# Designing a minibinder against a DUF6265 protein

The target was a bacterial DUF6265 domain-containing protein, possibly a single domain of it.

Target sequence: MIVLLSAVNACTESKIDNFSFLEGIWKVENKELYESWEKTDSVTLSGSGYKMVNGKKMIHEQLTLTFTDSSVIYAAQVMDQNEGKAIPFTLNSSEKDVISFENPKHDFPQKIQYNQVHADTLLVNVLGSDNKGFSLKLIRVHR

Starting binder sequence: MTKEEMQKLIKELKNSYFVPFIAFIAMIGSDDDDDDEVDFSNLTPDKIETLKILLSKRPGVDEEDIDEFFASL

Predicted starting complex, target first:
Amino acid sequence: MIVLLSAVNACTESKIDNFSFLEGIWKVENKELYESWEKTDSVTLSGSGYKMVNGKKMIHEQLTLTFTDSSVIYAAQVMDQNEGKAIPFTLNSSEKDVISFENPKHDFPQKIQYNQVHADTLLVNVLGSDNKGFSLKLIRVHR
Amino acid sequence: MTKEEMQKLIKELKNSYFVPFIAFIAMIGSDDDDDDEVDFSNLTPDKIETLKILLSKRPGVDEEDIDEFFASL
């Protein structure tokens, strides 16, 4: 019964494995703001953006990374915006120095970039036109 | 322009631009209790520049008033 799964999914699983560093819980430096990620199937990382208020998790957005043969789509759904519809950002595979999810038709942001600068530290760039914007530093939460 | 007037304009950015929640809260320097309340003492130069750009694209907003407000902080 468990015979041929690895051959069918090898290419897509290889791509998603390059993003396994993202799994876990990340805290915005000096703030009670969190982003968490988990692998929910062989082609999907699922995440959430949330606050912690008095030990209570207040989820405000849902995130996904979906891996296809031709693309990686980062989708963000903010609970009270865009009538609940997600906004997609496509991985720019030509960008080699940083993981860059892009939507040039969007007003702001047009790019959301992840750069792991240390094992437990992500720099997240939030950029608009002319690559102007700001950065967040996320620190991995250890259990 | 007053801090209250600027606060109102910045709150309206959420309706004018789709910004992921964590990014928006980080941009406006909000601390904990009020997701829409700007903490002007926590704004870094890159966040101020981003806010200026976004505010300047809104109709009826005078770029010089925006620049004067942030220069006065």

All structures and outcomes here came from computational prediction, and no binding was measured experimentally.

## The binder's first loop and neighboring helices

Step 1 combined F18H and M27G, which were predicted to be severely damaging. The binder's Phe18, in the loop before helix 2, had rested against the target's Ala76, Val78, Gln81, Ile87 and His106, while Met27 on helix 2 met the target's Phe134. The variant could not be placed reliably, so its contacts are unknown. Losing hydrophobic surface at both sites is a plausible cause. The starting design remained the reference.

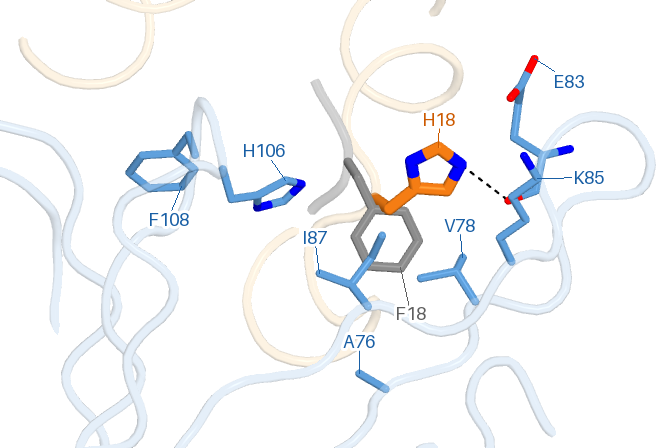
F18H near the target's Ala76, Val78, Ile87 and His106, with the old side chain in gray, the new one in orange and target residues in blue. These views use one predicted model apiece and draw its polar contacts as dashes; the text goes by what most predictions agree on, which may be fewer bonds.

Step 2, S30N with D46Q, ranked worse and was dropped. The binder's loop residue Ser30 had made a backbone hydrogen bond with the target's Lys31, but Asn30 found no lasting partner. On helix 3, Gln46 lay against the target's Phe134 as the aspartate had. The binder's Tyr17 and Pro20 also lost contact with the target's Asp107 and Pro109, so the cost may have been spread across the interface.

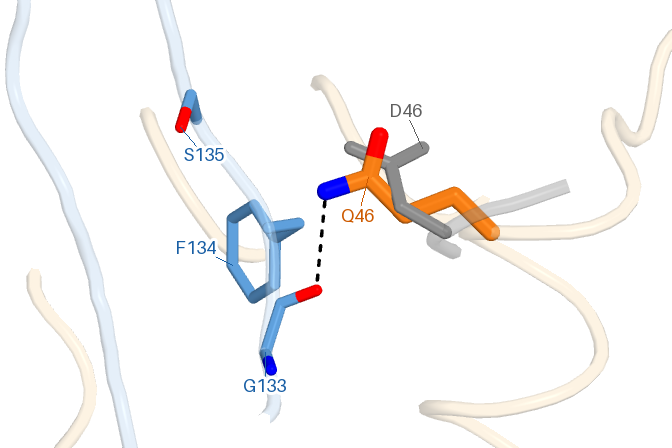
D46Q beside the target's Gly133, Phe134 and Ser135.

In step 3, V19W and I22R came out behind in the prediction, leaving the reference unchanged. The binder's Val19 had touched the target's Phe108, and Ile22 had sat against the target's Leu33 and Gly49. The binder now adopted another pose, with Trp19 at the target's Gly49 and Glu61 and Arg22 in a salt bridge with the target's Asp80. The original arrangement probably could not accommodate the added bulk, the charge, or both.

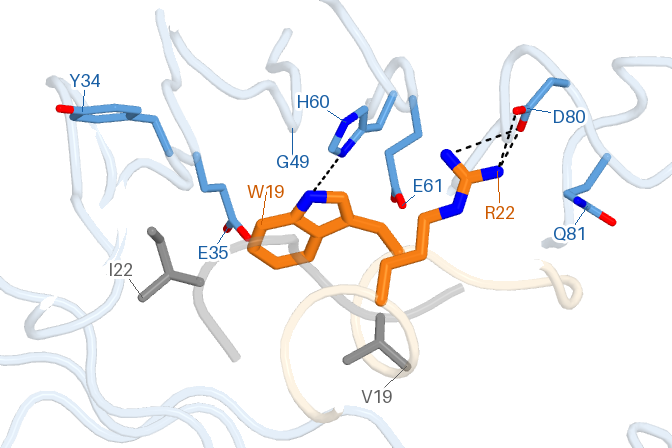
V19W and I22R with the target's Gly49, Glu61 and Asp80, the old binder superimposed on the new pose.

## Helix 2 and the target's strands

Step 4 introduced F21W and I25N, and the calculation favored the pair, making this the new reference. The binder's Phe21 had lain against the target's Lys51, His60 and Glu61. Trp21 kept those contacts and the backbone hydrogen bond to Glu61, and also reached the target's Leu33, Gly49, Tyr50 and Val78. Asn25, like the isoleucine before it, touched the target's Leu33. A broad indole covering more of the strands is an attractive explanation, although neither substitution was tested separately.

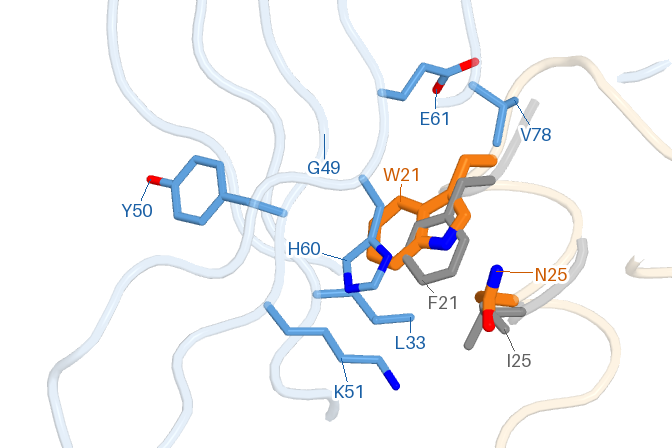
F21W and I25N among the target's Leu33, Gly49, Tyr50, Lys51, His60, Glu61 and Val78.

Step 5, I22V alone, was predicted to be tolerated, ranking about level with the reference, and was not retained. The binder's Ile22 now touched the target's Val28, Leu33, Tyr34 and Glu35, whereas the shorter valine settled against the target's Gly49. The binder's Ala23 picked up the target's Leu136. The extra reach of isoleucine apparently contributed little.

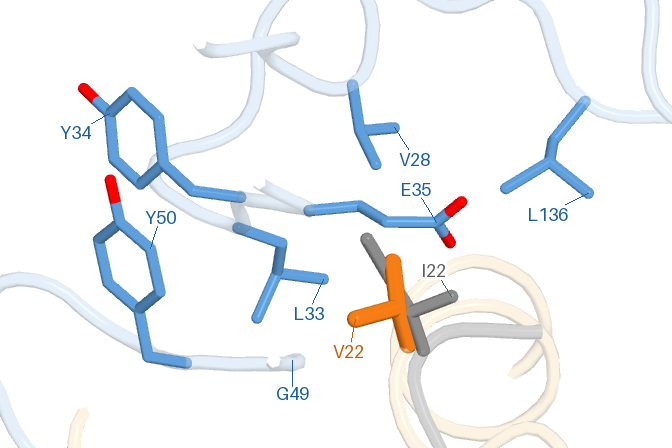
I22V near the target's Val28, Leu33, Tyr34, Glu35 and Gly49.

Step 6 brought together Y17G, F18Y and P20K, which ranked worse and were discarded. The binder's Lys20 kept proline's contact with the target's Ile112, and added salt bridges to the target's Glu35 and Glu61 and a hydrogen bond to its Tyr74. However, Tyr18 lost phenylalanine's contact with the target's Val78 and only skimmed the surface, while position 17 was marginal before and after. Removing a proline and adding a glycine may have loosened the loop more than the polar bonds could repay.

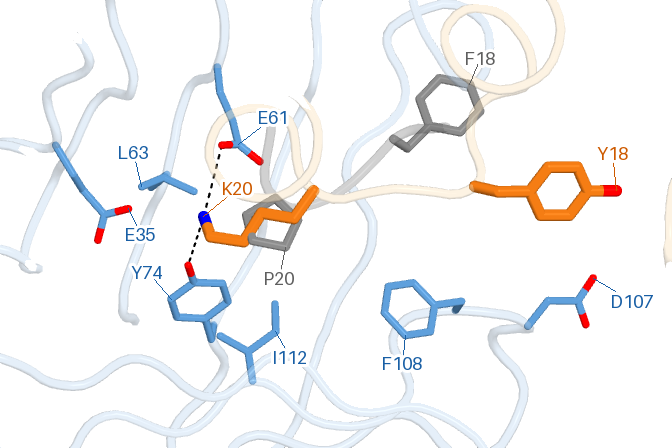
P20K and F18Y with the target's Glu35, Glu61, Tyr74, Phe108 and Ile112.

The single substitution V19I, in step 7, was predicted to be advantageous and became the reference. In the preceding reference, the binder's Val19 had faced the target's Ala76, Ile87 and Phe89, but Ile19 lay against the target's Phe108. Nearby, the binder's Tyr17 gained contact with the target's Asp107 and a backbone hydrogen bond with His106, and the binder's Lys14 gained one with the target's Gln81. One added methylene seems to have reseated the loop without the upheaval seen in the tryptophan variant.

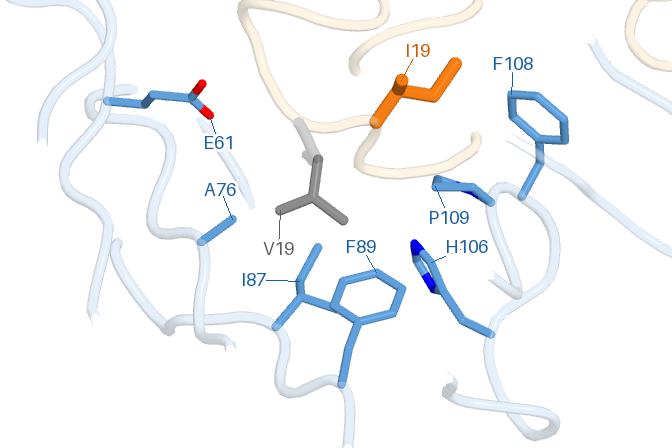
V19I with the target's Ala76, Ile87, Phe89 and Phe108.

## Helix 2 and its flanks

Step 8, N15G with M27I, was strongly disfavored by the calculation and set aside. The binder's Asn15, on helix 1, had only grazed the target's Asp80 and Gln81, and glycine lost even that. Ile27 still met the target's Phe134, but the binder's Tyr17 and Phe18 lost their backbone hydrogen bonds with the target's His106. These changes hardly explain so large a drop. Glycine and β-branched isoleucine both suit helices less well than the residues they replaced, which may have mattered.

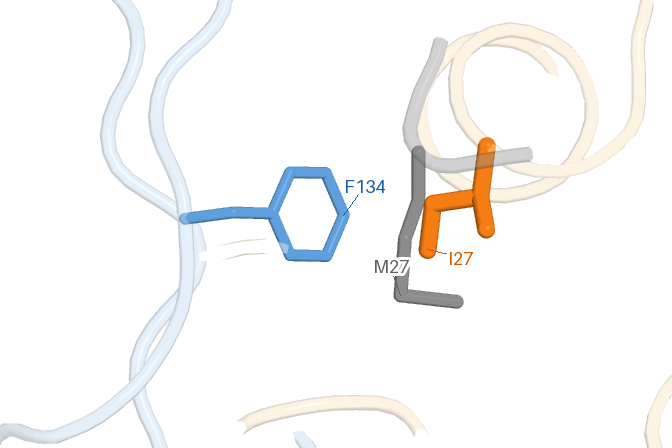
M27I beside the target's Phe134.

Step 9 tried I22V on the reference containing Ile19, and the prediction was essentially unchanged. The binder's Val22 traded the target's Val28 and Leu33 for Gly49 and kept the backbone hydrogen bond to the target's Glu61. Either small aliphatic side chain seemed adequate, and the reference kept its isoleucine.

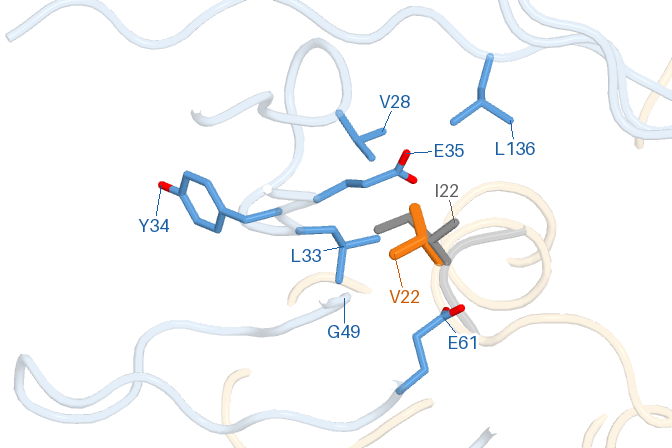
I22V with the target's Val28, Leu33, Gly49 and Glu61.

In step 10, F18W, P20R and D46V came out far behind in the prediction and were rejected. The binder's Pro20 had touched the target's Ala76 and Pro109. Arg20 instead formed salt bridges with the target's Glu35 and Glu61 and hydrogen bonds with its Tyr74 and Tyr114. Meanwhile, Trp18 made only glancing contact, losing phenylalanine's hold on the target's Gln81, Asn82 and His106. Val46 lost aspartate's contact with the target's Phe134 and its hydrogen bond to the Ser135 backbone. As in step 6, new salt bridges did not rescue a variant altered at several sites.

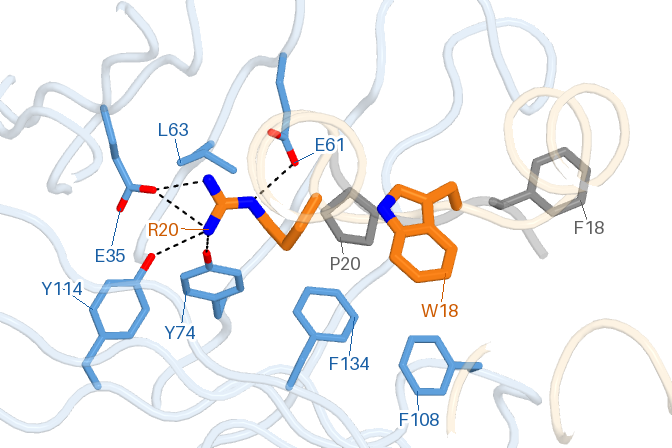
P20R and F18W with the target's Glu35, Glu61, Tyr74, Phe108 and Tyr114.

Step 11 paired I22H with D32Y and ranked worse, so the reference stood. The binder's His22 left the target's Val28 and Leu33, touching its Leu63 and hydrogen bonding to its Glu61 and Tyr74. In the loop after helix 2, Tyr32 preserved aspartate's backbone hydrogen bond with the target's Lys51. Together with the arginine variant, this suggested that position 22 disliked larger polar residues, though neither was tested alone.

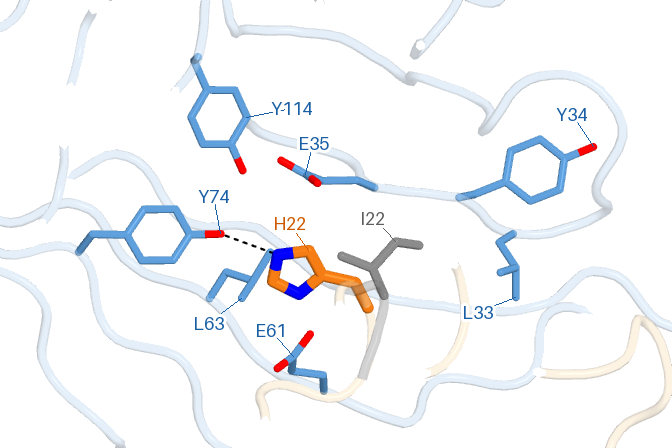
I22H near the target's Leu33, Glu61, Leu63 and Tyr74.

For step 12, I22V with D32E, the calculation showed no real difference, and neither was adopted. The binder's Val22 again moved to the target's Gly49, and Glu32 kept the backbone hydrogen bond with the target's Lys51. Lengthening the acidic side chain appeared to matter little, as expected for a contact involving the backbone.

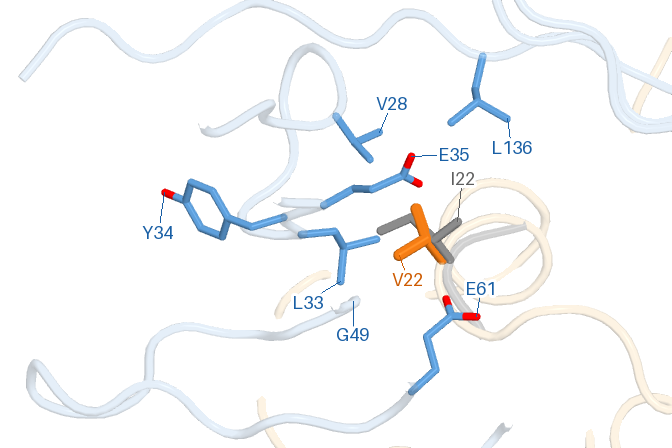
I22V among the target's Val28, Leu33, Gly49 and Glu61.

Step 13 combined K11L, I22V and M27L, came out ahead in the prediction, and supplied the new reference. The binder's position 11, on helix 1, had no persistent target contact as either lysine or leucine. Val22 lay against the target's Gly49, and Leu27 took over methionine's contact with the target's Phe134. The binder's Tyr17, Phe18 and Ile19 gained contacts with the target's Phe108, His106 and Pro109, respectively, although some hydrogen bonds were lost. Since I22V alone had been neutral, the gain probably involved one or both leucines. Leucine is hydrophobic and favors helices, which could distinguish it from glycine and isoleucine at position 27.

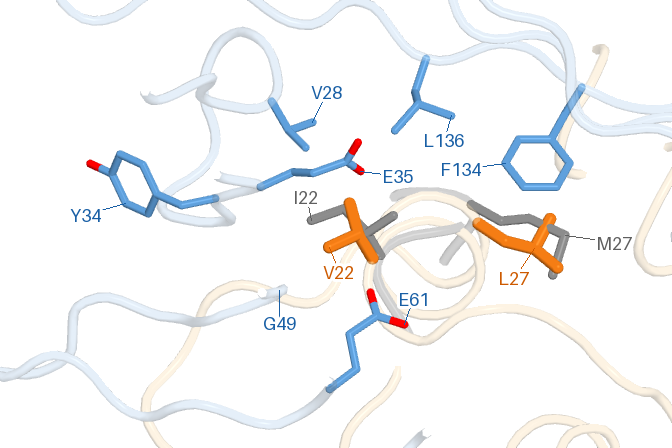
I22V and M27L with the target's Gly49, Glu61, Phe134 and Leu136.

## The loops of binder and target

Step 14, comprising I19L, L27M and K57M, was predicted to be damaging and was not kept. The binder's Leu19 still touched the target's Phe108 and Pro109, and Met27 still touched the target's Phe134. The clearest change was on helix 3, where Lys57 had formed a salt bridge with the target's Asp107 and methionine had no stable partner. Losing that charge pair was a likely contributor, though the other substitutions could have shared the blame.

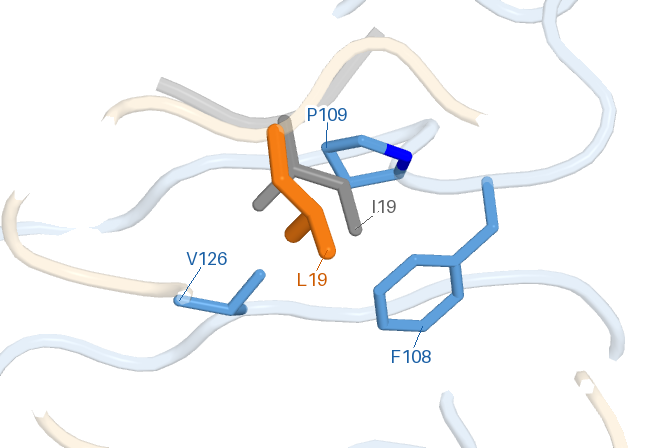
I19L beside the target's Phe108, Pro109 and Val126.

Y17R, tested alone in step 15, was disfavored by the calculation and dropped. The binder's Tyr17 had rested on the target's Asp107 and Phe108, whereas arginine merely brushed the target's Gln81. The binder's Lys57 also lost its close packing with Asp107. An aromatic ring seemed to suit this loop better than a flexible cation, despite the nearby acid.

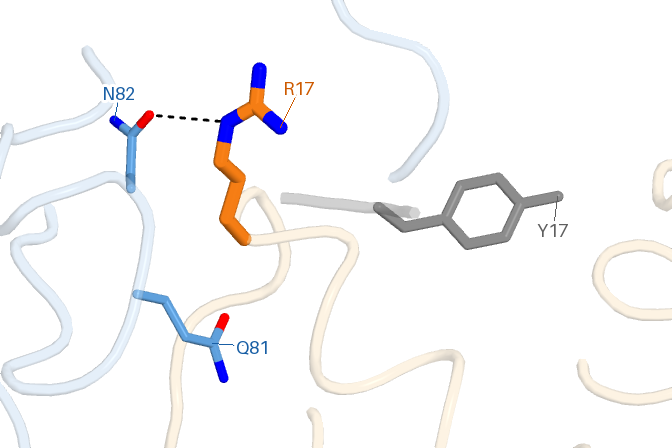
Y17R near the target's Gln81 and Asn82, with the old binder overlaid on the new pose.

Step 16, F18L with G29R, ranked worse and left the reference in place. The binder's Phe18 had contacted the target's Asn82, Ile87 and His106, with a hydrogen bond between its backbone and that of the target's Phe108. Leu18 kept Asn82 and Ile87 and added Gln81, but its backbone bonded to His106 instead. Arg29 lost glycine's backbone hydrogen bond with the target's Lys31, scarcely touching that residue. Either a shifted first loop or a new positive charge beside a lysine could have been responsible.

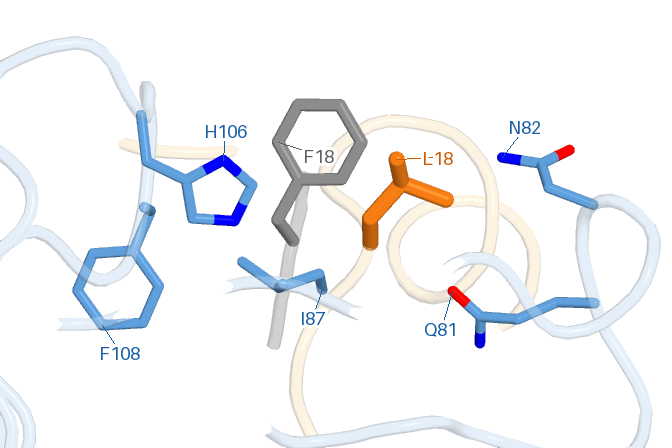
F18L with the target's Gln81, Asn82, Ile87, His106 and Phe108.

In step 17, D33E was predicted to be tolerated, without any clear gain, and was not carried forward. The binder's Asp33 had touched the target's Val53, while glutamate had no consistent contact. The binder's Asp32 also lost its backbone hydrogen bond with the target's Lys51. These peripheral contacts appeared to carry little weight.

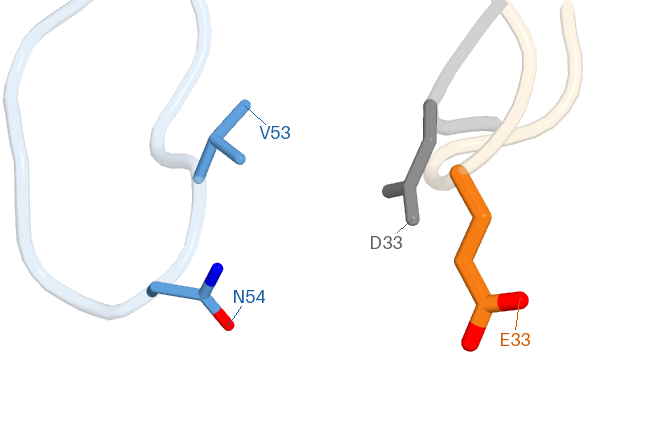
D33E near the target's Val53 and Asn54.

Step 18 joined F18M and K57E, which came out behind in the prediction and were discarded. The binder's Met18 lost the ring's contacts with the target's Asn82, Ile87 and His106, making just a backbone hydrogen bond with His106. Glu57 gave up the salt bridge with the target's Asp107, which it would tend to repel. Both losses were plausible causes, and they could not be separated.

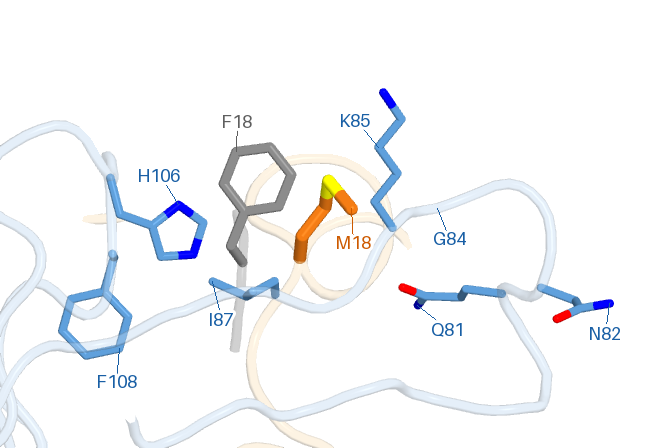
F18M near the target's Asn82, Ile87, His106 and Phe108.

## What the target wants from a binder

The best design was the reference from step 13, carrying K11L, V19I, F21W, I22V, I25N and M27L. It ranked far better than the starting design, and its interface was predicted with confidence.

Final binder sequence: MTKEEMQKLILELKNSYFIPWVAFNALIGSDDDDDDEVDFSNLTPDKIETLKILLSKRPGVDEEDIDEFFASL

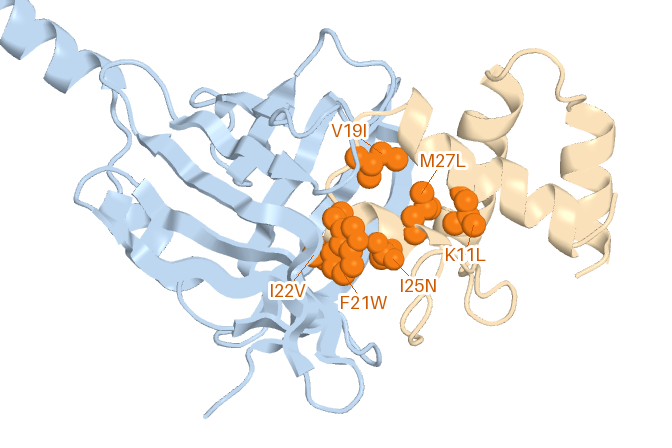
The whole final complex, with the target in pale blue, the binder in pale orange and side chains that differ from the start as orange spheres.

The predictions favored a largely aromatic and hydrophobic loop at binder positions 17 to 20, with Tyr17, Phe18 and Ile19 against the target's His106 to Pro109 and Pro20 against its Ala76 and Ile112. Single substitutions supported tyrosine over arginine at 17 and isoleucine over valine at 19. Every variant replacing Phe18 or Pro20 ranked worse, though each carried other changes.

On helix 2, they favored a design with a broad tryptophan at 21 across the target's strands, a small aliphatic residue at 22, and leucine at 27 against the target's Phe134. Asn25 and Leu11 came with improvements, but their own contributions were unresolved. Helix 3 covered the target's Phe108 and Phe134 through Asp46, Lys47, Thr50 and Leu54, and the calculations leaned toward keeping Asp46 and a positive charge at 57, opposite the target's Asp107. Exchanging aspartate for glutamate at 32 or 33 made little difference.

The predictions argued against variants with glycine in the helices, a very bulky residue at 19, or larger polar residues at 22. They also disfavored the designs that reached the target's Glu35 and Glu61 from position 20 while giving up the first loop's proline and phenylalanine.